Antibody design against a cyanobacterial DUF4327 protein

The surface that the binder covers is built from helices and the loops beside them, and it mixes aliphatic, aromatic, polar and acidic side chains. It belongs to a DUF4327 domain-containing protein from Cyanobacterium, and the binder is an antibody Fv.

Target sequence: MPNKQVIHPMVKLQQKVVSLVNSEIIKPNDSIGKIALLFGDQWSFFKSELVAYGFSMQDPVSDILVVETWDD

Starting design: VH: EVQLQESGPSLVKPSQTLSLTCSVTGDSISVNYVSWIRKFPGNKLEYMGYIKRSRRKFYHPSLKSRISITRDTSKNQYYLQLNSVTTEDTATYYCASKHGDVWGAGTTVTVSS VL: DIVLTQSPATLSVTPGDSVSLSCRASQSTLGLHHWYQQKSHESPRLLIKYIDDRASGIPSRFSGSGSGTDFTLSINSVETEDFGMYFCQQNFLGSLTFGGGTKLEIK

Predicted structure:
Amino acid sequence: MPNKQVIHPMVKLQQKVVSLVNSEIIKPNDSIGKIALLFGDQWSFFKSELVAYGFSMQDPVSDILVVETWDD
Amino acid sequence: EVQLQESGPSLVKPSQTLSLTCSVTGDSISVNYVSWIRKFPGNKLEYMGYIKRSRRKFYHPSLKSRISITRDTSKNQYYLQLNSVTTEDTATYYCASKHGDVWGAGTTVTVSS
Amino acid sequence: DIVLTQSPATLSVTPGDSVSLSCRASQSTLGLHHWYQQKSHESPRLLIKYIDDRASGIPSRFSGSGSGTDFTLSINSVETEDFGMYFCQQNFLGSLTFGGGTKLEIK
């Protein structure tokens, strides 16, 4: 069972969020919790990672978009 | 109610490190971010960076080699260090909350020989 | 970096006039575009966030608009308390930059 990522998982999350905002599927001011439905089975993992990075589900999606680098 | 107050030296010599403190009083737990912004002579603003309560940091790329933003949660204080200052670092320095709802009064720092 | 260019540098108006302040970005900000006001001897104050969302406590005479790279702050019927500096700001992908500012002054 693979348990290590070659690509930083938060870079993948951020890229998907950029795409969703570009496509106007979500707005930058939407809460992070609102994007849960768009990630399906992966959401529990990404939610756990976001919480570990200090994000709240009530924070705006734009807080993800501001991050230049994702440190361990 | 939350209040922010900057403190530190008003005069720093070139090549030294500028160190400023942002003290948070009142409902300090509601403050999730502290940002540092500076205003140059001529009314130009520069966003320097931020730190979250969770210790997540961001630095403006132009300052990344010289800047450090840290915090001490036990003291409700946030710190800015800017290394190797020049006269071009003369500015009024502000700390502010995440949404810009609360700003400190600002502290003017002159970098001069 | 995303460069924000504000125009005009100075607007001289009489209270009661309606004005528009322009901010242009060198590339898309994905709607992470905001407006601040700074009156003389005061700290900056957030007016508009995410292009058009008024911050708490901001009077309805302030409105924001725009898309892509072209943004506008409108003030309907300028009041004497509105004179001061206005800055646009964007924070997409770590490119946190302010515009050069527009000074709103009494004619």

Numbering runs sequentially along each chain and follows no antibody convention. Binder residues are labelled heavy or light, and all others belong to the target. Every structure and effect described here comes from computation, with nothing measured at the bench. Each variant is compared with the template, meaning the best design so far. The first template is the starting design, which cannot be placed reliably on the target.

1. Light Leu32Phe in CDR-L1 and light Leu93Phe in CDR-L3 are together predicted to be harmful. Both exchange a branched aliphatic side chain for a bulkier ring. Neither the template nor the variant finds a dependable binding mode, so no contacts can explain the decline, and the template stays.

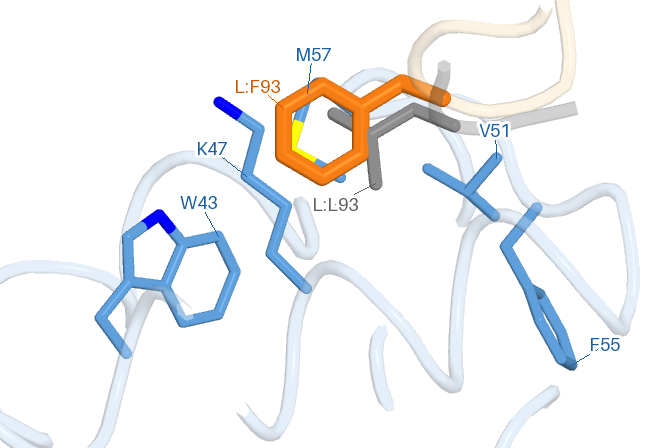
Light Leu93Phe near target Trp43, Phe55 and Met57, with the old binder laid onto the new pose; in close-ups the old side chain is gray, the new one orange and the target's residues blue. Here and below, any dashes link polar atoms that lie close in one sampled model; some don't hold up in repeat predictions, and the text doesn't count them.

2. Heavy Tyr50Leu and heavy Ser54His, both in CDR-H2, score about level with the template. One removes an aromatic ring and the other adds one, but the placement of the antibody remains uncertain. Neither is kept.

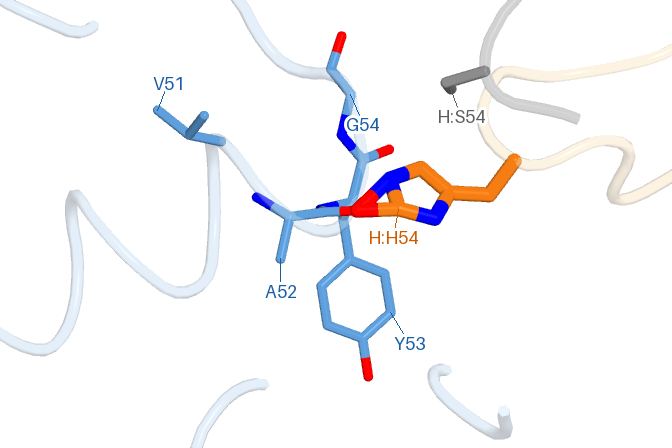
Heavy Ser54His beside target Val51, Ala52, Tyr53 and Gly54.

3. With heavy Arg53Ser in CDR-H2 and light Leu32Ile, the design scores above the template. A credible complex now appears, in which light Ile32 rests against target Pro28, Ser62 and Leu65, while heavy Ser53 makes no consistent contact. Isoleucine may fit this largely nonpolar patch well, or removing a long, charged arginine may let CDR-H2 settle. The credit cannot be divided, and both substitutions enter the template.

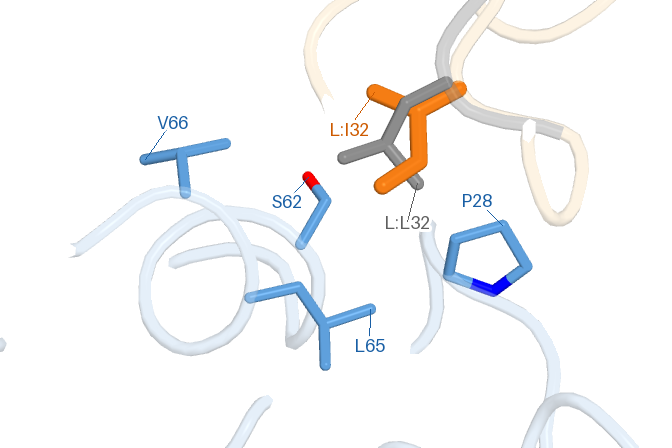
Light Leu32Ile with target Pro28, Ser62, Leu65 and Val66.

4. The pairing of light Tyr50Asp in CDR-L2 with light Leu93Trp is predicted to be very harmful. In the template, light Tyr50 lies against target Pro28, Asn29 and Ser62 and hydrogen-bonds to that serine. Light Leu93 touches target Gln14 and forms a main-chain hydrogen bond with target Leu65. The variant has no reliable placement at all. Aspartate offers little packing surface and brings negative charge to an acidic target, while tryptophan may be too large, so either could be responsible. Both are discarded.

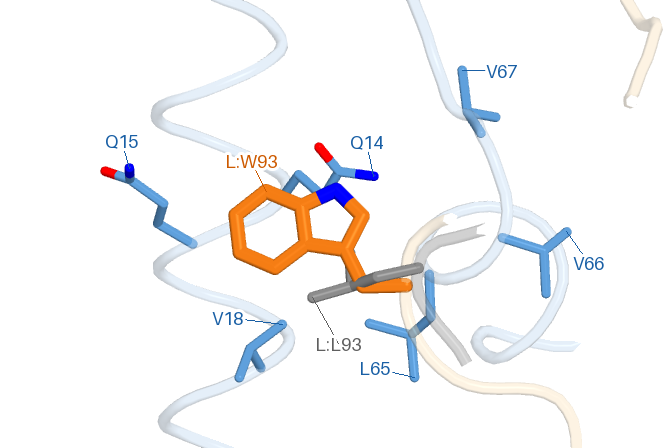
Light Leu93Trp among target Gln14, Val18, Leu65 and Val66.

5. Heavy Arg56Leu, a single substitution in CDR-H2, is predicted to be helpful. The arginine already leans on target Tyr53 and Phe55, and leucine keeps these partners while reaching Val67 and Trp70 as well. Such a hydrophobic cluster probably prefers a nonpolar side chain to a charge that is costly to bury. Nearby, heavy Lys52 gains contact with target Phe55, heavy Ser53 hydrogen-bonds to the backbone of target Tyr53, and heavy Asn32 bonds to target Asp59. The leucine is carried forward.

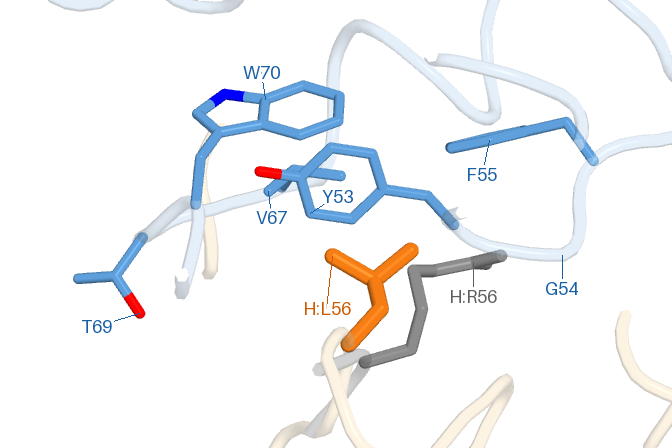
Heavy Arg56Leu with target Tyr53, Phe55, Val67 and Trp70.

6. Heavy Phe58Ile in CDR-H2, combined with light Gly94Arg in CDR-L3, is predicted to be harmless but brings no gain. Heavy Phe58 only grazes target Glu68, whereas isoleucine sits against Val67. Light Gly94 has a backbone hydrogen bond to target Val66, which arginine trades for packing on Glu68. Elsewhere, some packing is added, but heavy His99 loses its bond to target Asp63 and the light chain loses contacts with target Ser62 and Leu65. Gains and losses appear to cancel, and the template is unchanged.

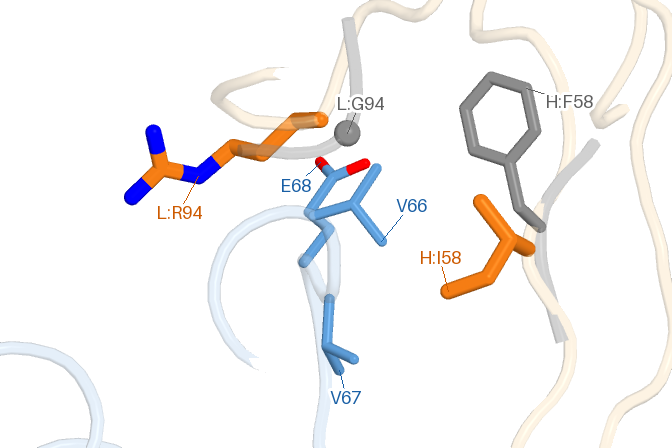
Light Gly94Arg and heavy Phe58Ile beside target Val66, Val67 and Glu68.

7. Heavy Arg55Val in CDR-H2 and light Leu93Phe together score neither above nor below the template to any clear degree. The arginine lies along target Tyr53 and hydrogen-bonds to it and to the backbone of Asp71. Valine gives up those bonds and joins the cluster of target Tyr53, Phe55, Val67 and Trp70. Light Phe93 only brushes its neighbours and lacks the main-chain bond to target Leu65. Heavy Lys52 also shifts, leaving target Gly54 and Phe55 and pairing with Asp63. New packing and polar contacts may offset the lost bonds, but neither substitution is adopted.

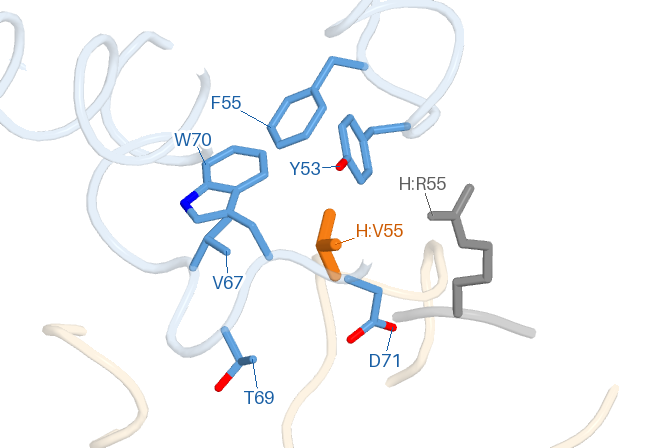
Heavy Arg55Val with target Tyr53, Phe55, Trp70 and Asp71, the old binder laid onto the new pose.

8. The variant carrying heavy Val31Ile in CDR-H1 and light Asn91Met in CDR-L3 scores above the template. Neither residue at heavy 31 engages the target consistently. Light Asn91 hardly reaches target Val66, whereas the longer, nonpolar methionine packs against it. Light Leu96 also meets that valine and light Leu30 meets target Val18, although heavy Asn32 loses its bond to target Asp59. Better coverage of the valines is a plausible explanation, but the methionine is not tested alone. Both substitutions join the template.

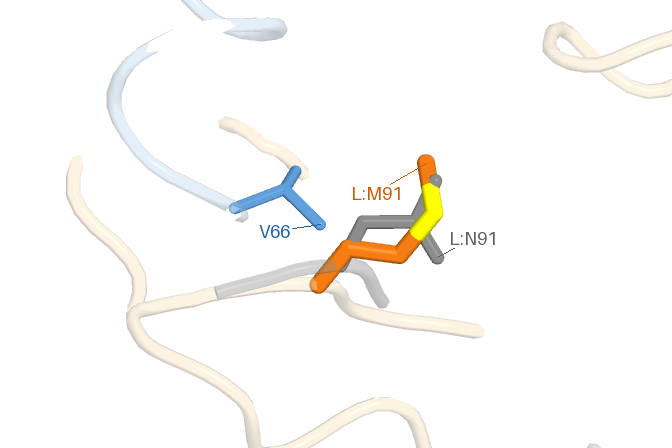
Light Asn91Met next to target Val66.

9. Heavy Arg55Ser with light Ile32Leu falls far below the template. Serine still touches target Tyr53, but the hydrogen bonds to that residue and to Asp71 disappear. Light Leu32 keeps the isoleucine's contacts with target Ser62 and Leu65 and adds Pro28. The visible damage is therefore at heavy 55, where serine, unlike the earlier valine, offers no extra packing in return. Leucine may also contribute, since it was present in the poorly placed starting design. The template is retained.

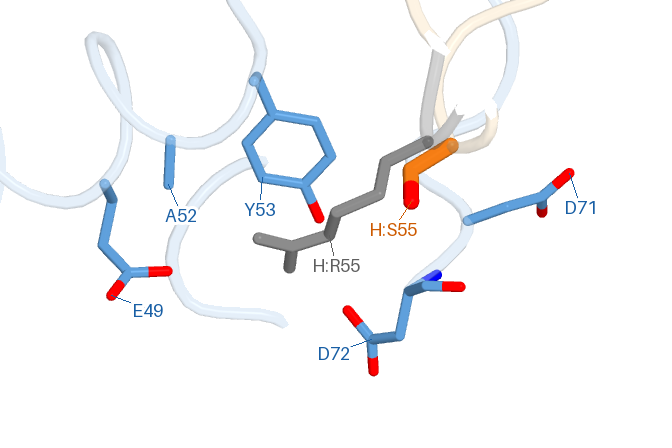
Heavy Arg55Ser near target Glu49, Tyr53 and Asp71.

10. In CDR-H3, heavy Lys98Gly plus heavy His99Tyr is predicted to be roughly neutral. Heavy Lys98 forms salt bridges with target Asp59 and Asp63, while heavy His99 rests on Pro60 and hydrogen-bonds to Asp63. All of this goes, as glycine makes no lasting contact and tyrosine packs on target Val66 instead. The contacts do not readily explain why such losses cost so little. Neither change is kept.

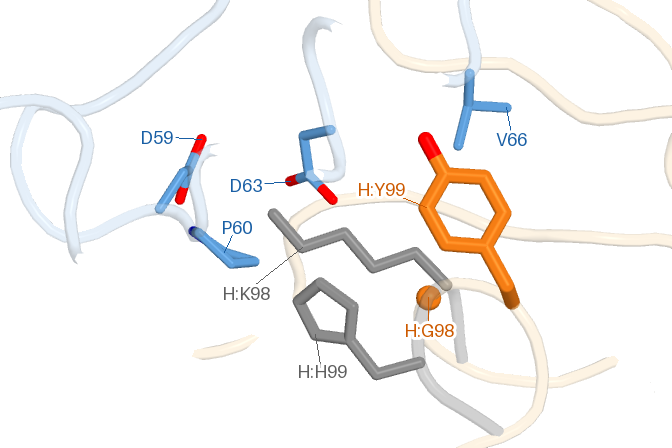
Heavy His99Tyr and heavy Lys98Gly with target Asp59, Pro60, Asp63 and Val66.

11. On its own, heavy His99Tyr is predicted to be harmful. Tyrosine stays on target Pro60 but lacks the histidine's hydrogen bond to Asp63. Light Leu96 also leaves target Val66, although heavy Asn32 regains its bond to target Asp59. The comparison with variant 10 suggests that context matters: a neighbouring glycine may free the larger ring to find compensating packing, which it does not find beside lysine. Histidine stays.

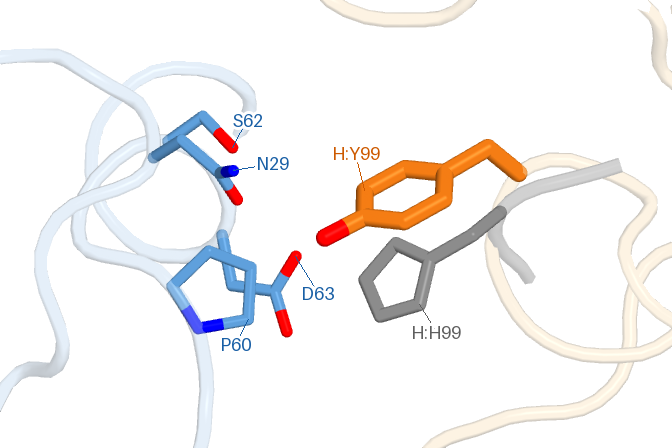
Heavy His99Tyr with target Asn29, Pro60, Ser62 and Asp63.

12. Together, heavy Arg55Asn and heavy Leu56Phe are predicted to be strongly harmful. Asparagine holds none of the arginine's contacts with target Tyr53 and Asp71. Phenylalanine touches target Tyr53 and Val67 but misses Phe55 and Trp70, so a larger side chain actually covers less of the cluster. The backbone of target Tyr53 switches its hydrogen bond from heavy Ser53 to heavy Ser54. The salt bridge between framework residue heavy Lys64 and target Glu68 breaks, and heavy His99 leaves target Pro60. The loop seems to sit differently, and the pair is rejected.

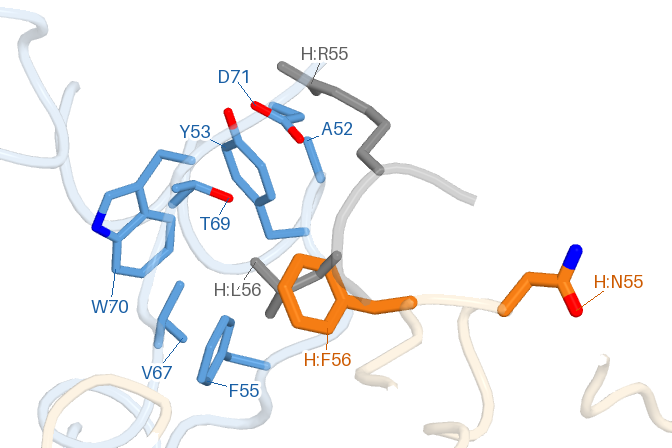
Heavy Leu56Phe and heavy Arg55Asn with target Tyr53, Phe55, Val67, Trp70 and Asp71.

13. A variant with heavy Lys52Phe in CDR-H2 and light Gly94Leu scores below the template. The lysine both packs on target Phe55 and forms a salt bridge with Asp59. Phenylalanine packs on target Gly54 and Phe55 but cannot pair with the charge. Light Leu94 touches target Glu68 in place of the backbone bond to Val66, and the light chain loses packing on target Val18 and Gln14. Each substitution removes a polar interaction, so either may be to blame, and neither is retained.

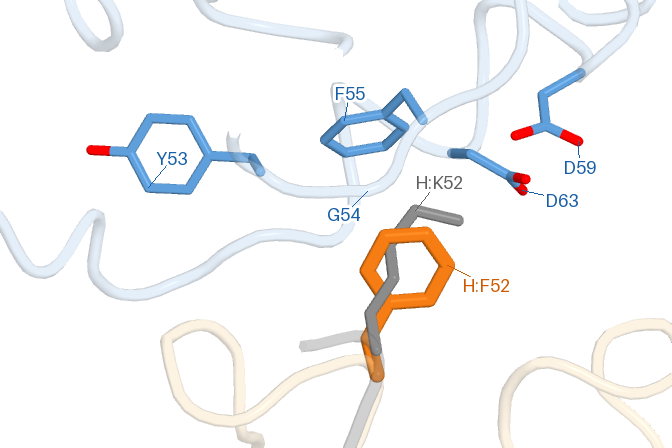
Heavy Lys52Phe beside target Gly54, Phe55, Asp59 and Asp63.

14. Heavy Tyr33Val in CDR-H1 and light Leu30Ile in CDR-L1 are jointly predicted to be helpful. Heavy 33 has no persistent target contact before or after. Light Leu30 touches target Val18 and the polar Asn22, whereas isoleucine meets Val18, Val21 and Leu65, a wholly aliphatic set. That closer chemical match may account for the gain, though an indirect effect of heavy Val33 is possible. The improvement comes even as heavy Lys98 loses its salt bridge to target Asp59 and light Leu96 leaves target Val66. This variant becomes the template.

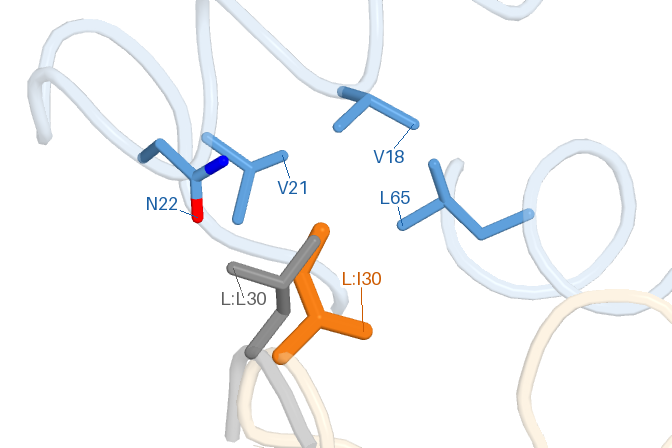
Light Leu30Ile with target Val18, Val21, Asn22 and Leu65.

15. Light Tyr50Leu accompanied by light Gly94Ser scores far below the template. Leucine preserves the packing on target Pro28 and Asn29, but it has no hydroxyl and loses both the contact and the hydrogen bond with Ser62. Serine, small as it is, behaves like the other replacements for light Gly94, touching target Glu68 and dropping the backbone bond to Val66. Heavy His99 also loses its bond to target Asp63, and light Phe92 comes off target Leu65. Both substitutions are set aside.

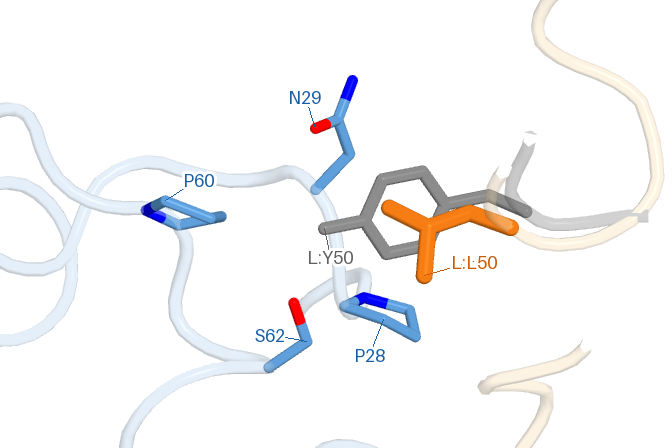
Light Tyr50Leu with target Pro28, Asn29, Pro60 and Ser62.

16. For heavy Leu56Ile with light Gly94Ile, the predicted effect is very harmful. Heavy Ile56 retains the leucine's partners, target Tyr53, Phe55, Val67 and Trp70. Light Ile94 again exchanges the bond to target Val66 for contact with Glu68. Although light Ile32 gains target Pro28, light Ile30, Phe92 and Leu93 lose their packing on target Val18, Leu65 and Gln14, respectively. This points toward light 94, where glycine may permit a backbone shape or close approach that side chains hinder, though that position is never changed alone. The template stands.

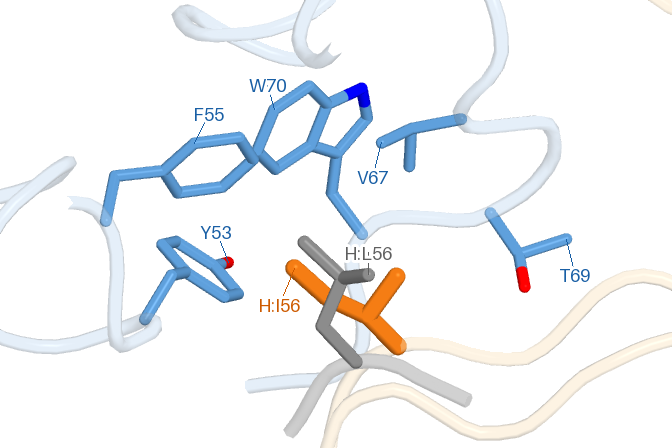
Heavy Leu56Ile among target Tyr53, Phe55, Val67 and Trp70.

The best design overall is variant 14, which scores far above the start and has a confidently predicted interface. It carries heavy Val31Ile, Tyr33Val, Arg53Ser and Arg56Leu, together with light Leu30Ile, Leu32Ile and Asn91Met.

Final design: VH: EVQLQESGPSLVKPSQTLSLTCSVTGDSISINVVSWIRKFPGNKLEYMGYIKSSRLKFYHPSLKSRISITRDTSKNQYYLQLNSVTTEDTATYYCASKHGDVWGAGTTVTVSS VL: DIVLTQSPATLSVTPGDSVSLSCRASQSTIGIHHWYQQKSHESPRLLIKYIDDRASGIPSRFSGSGSGTDFTLSINSVETEDFGMYFCQQMFLGSLTFGGGTKLEIK

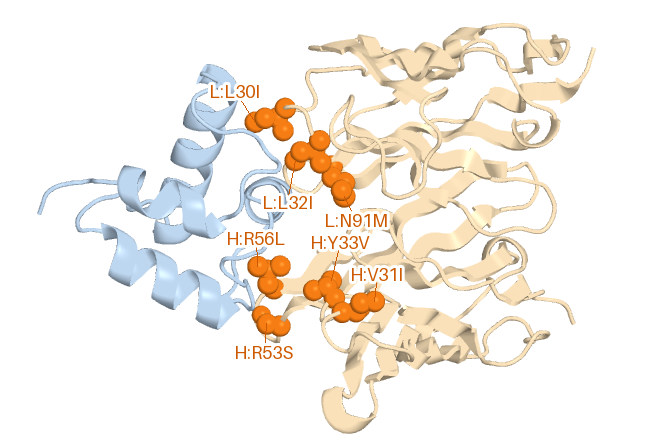
The whole final complex, with the target in pale blue, the binder in pale orange and the side chains that differ from the start as orange spheres.

The predictions favor nonpolar side chains of moderate size on the target's hydrophobic patches. Heavy Leu56, the only gain traced to a single substitution, fits the cluster of target Tyr53, Phe55, Val67 and Trp70. Light Ile30, Ile32, Met91 and Phe92 cover the patch formed by target Val18, Val21, Leu65 and Val66.

Around these patches, the models favor polar partners. Heavy Arg55 engages target Glu49, Tyr53 and Asp71, and heavy Ser53 bonds to the backbone of target Tyr53. Heavy Lys52 and Lys64 pair with target Asp59 and Glu68, while heavy His99 and the apparently more dispensable heavy Lys98 meet target Asp63. Light Tyr50 supplies both a ring and a hydrogen bond to target Ser62, and light Leu93 and Gly94 bond through their backbones to target Leu65 and Val66.

The predictions argue against short polar residues at heavy 55, tyrosine at heavy 99 beside the lysine, and removing the tyrosine at light 50. Larger rings at light 93 and side chains at light 94 never appear in an improved variant. Most of these cautions rest on paired substitutions, but they suggest a common rule: added bulk is not expected to improve binding when it displaces a hydrogen bond or salt bridge.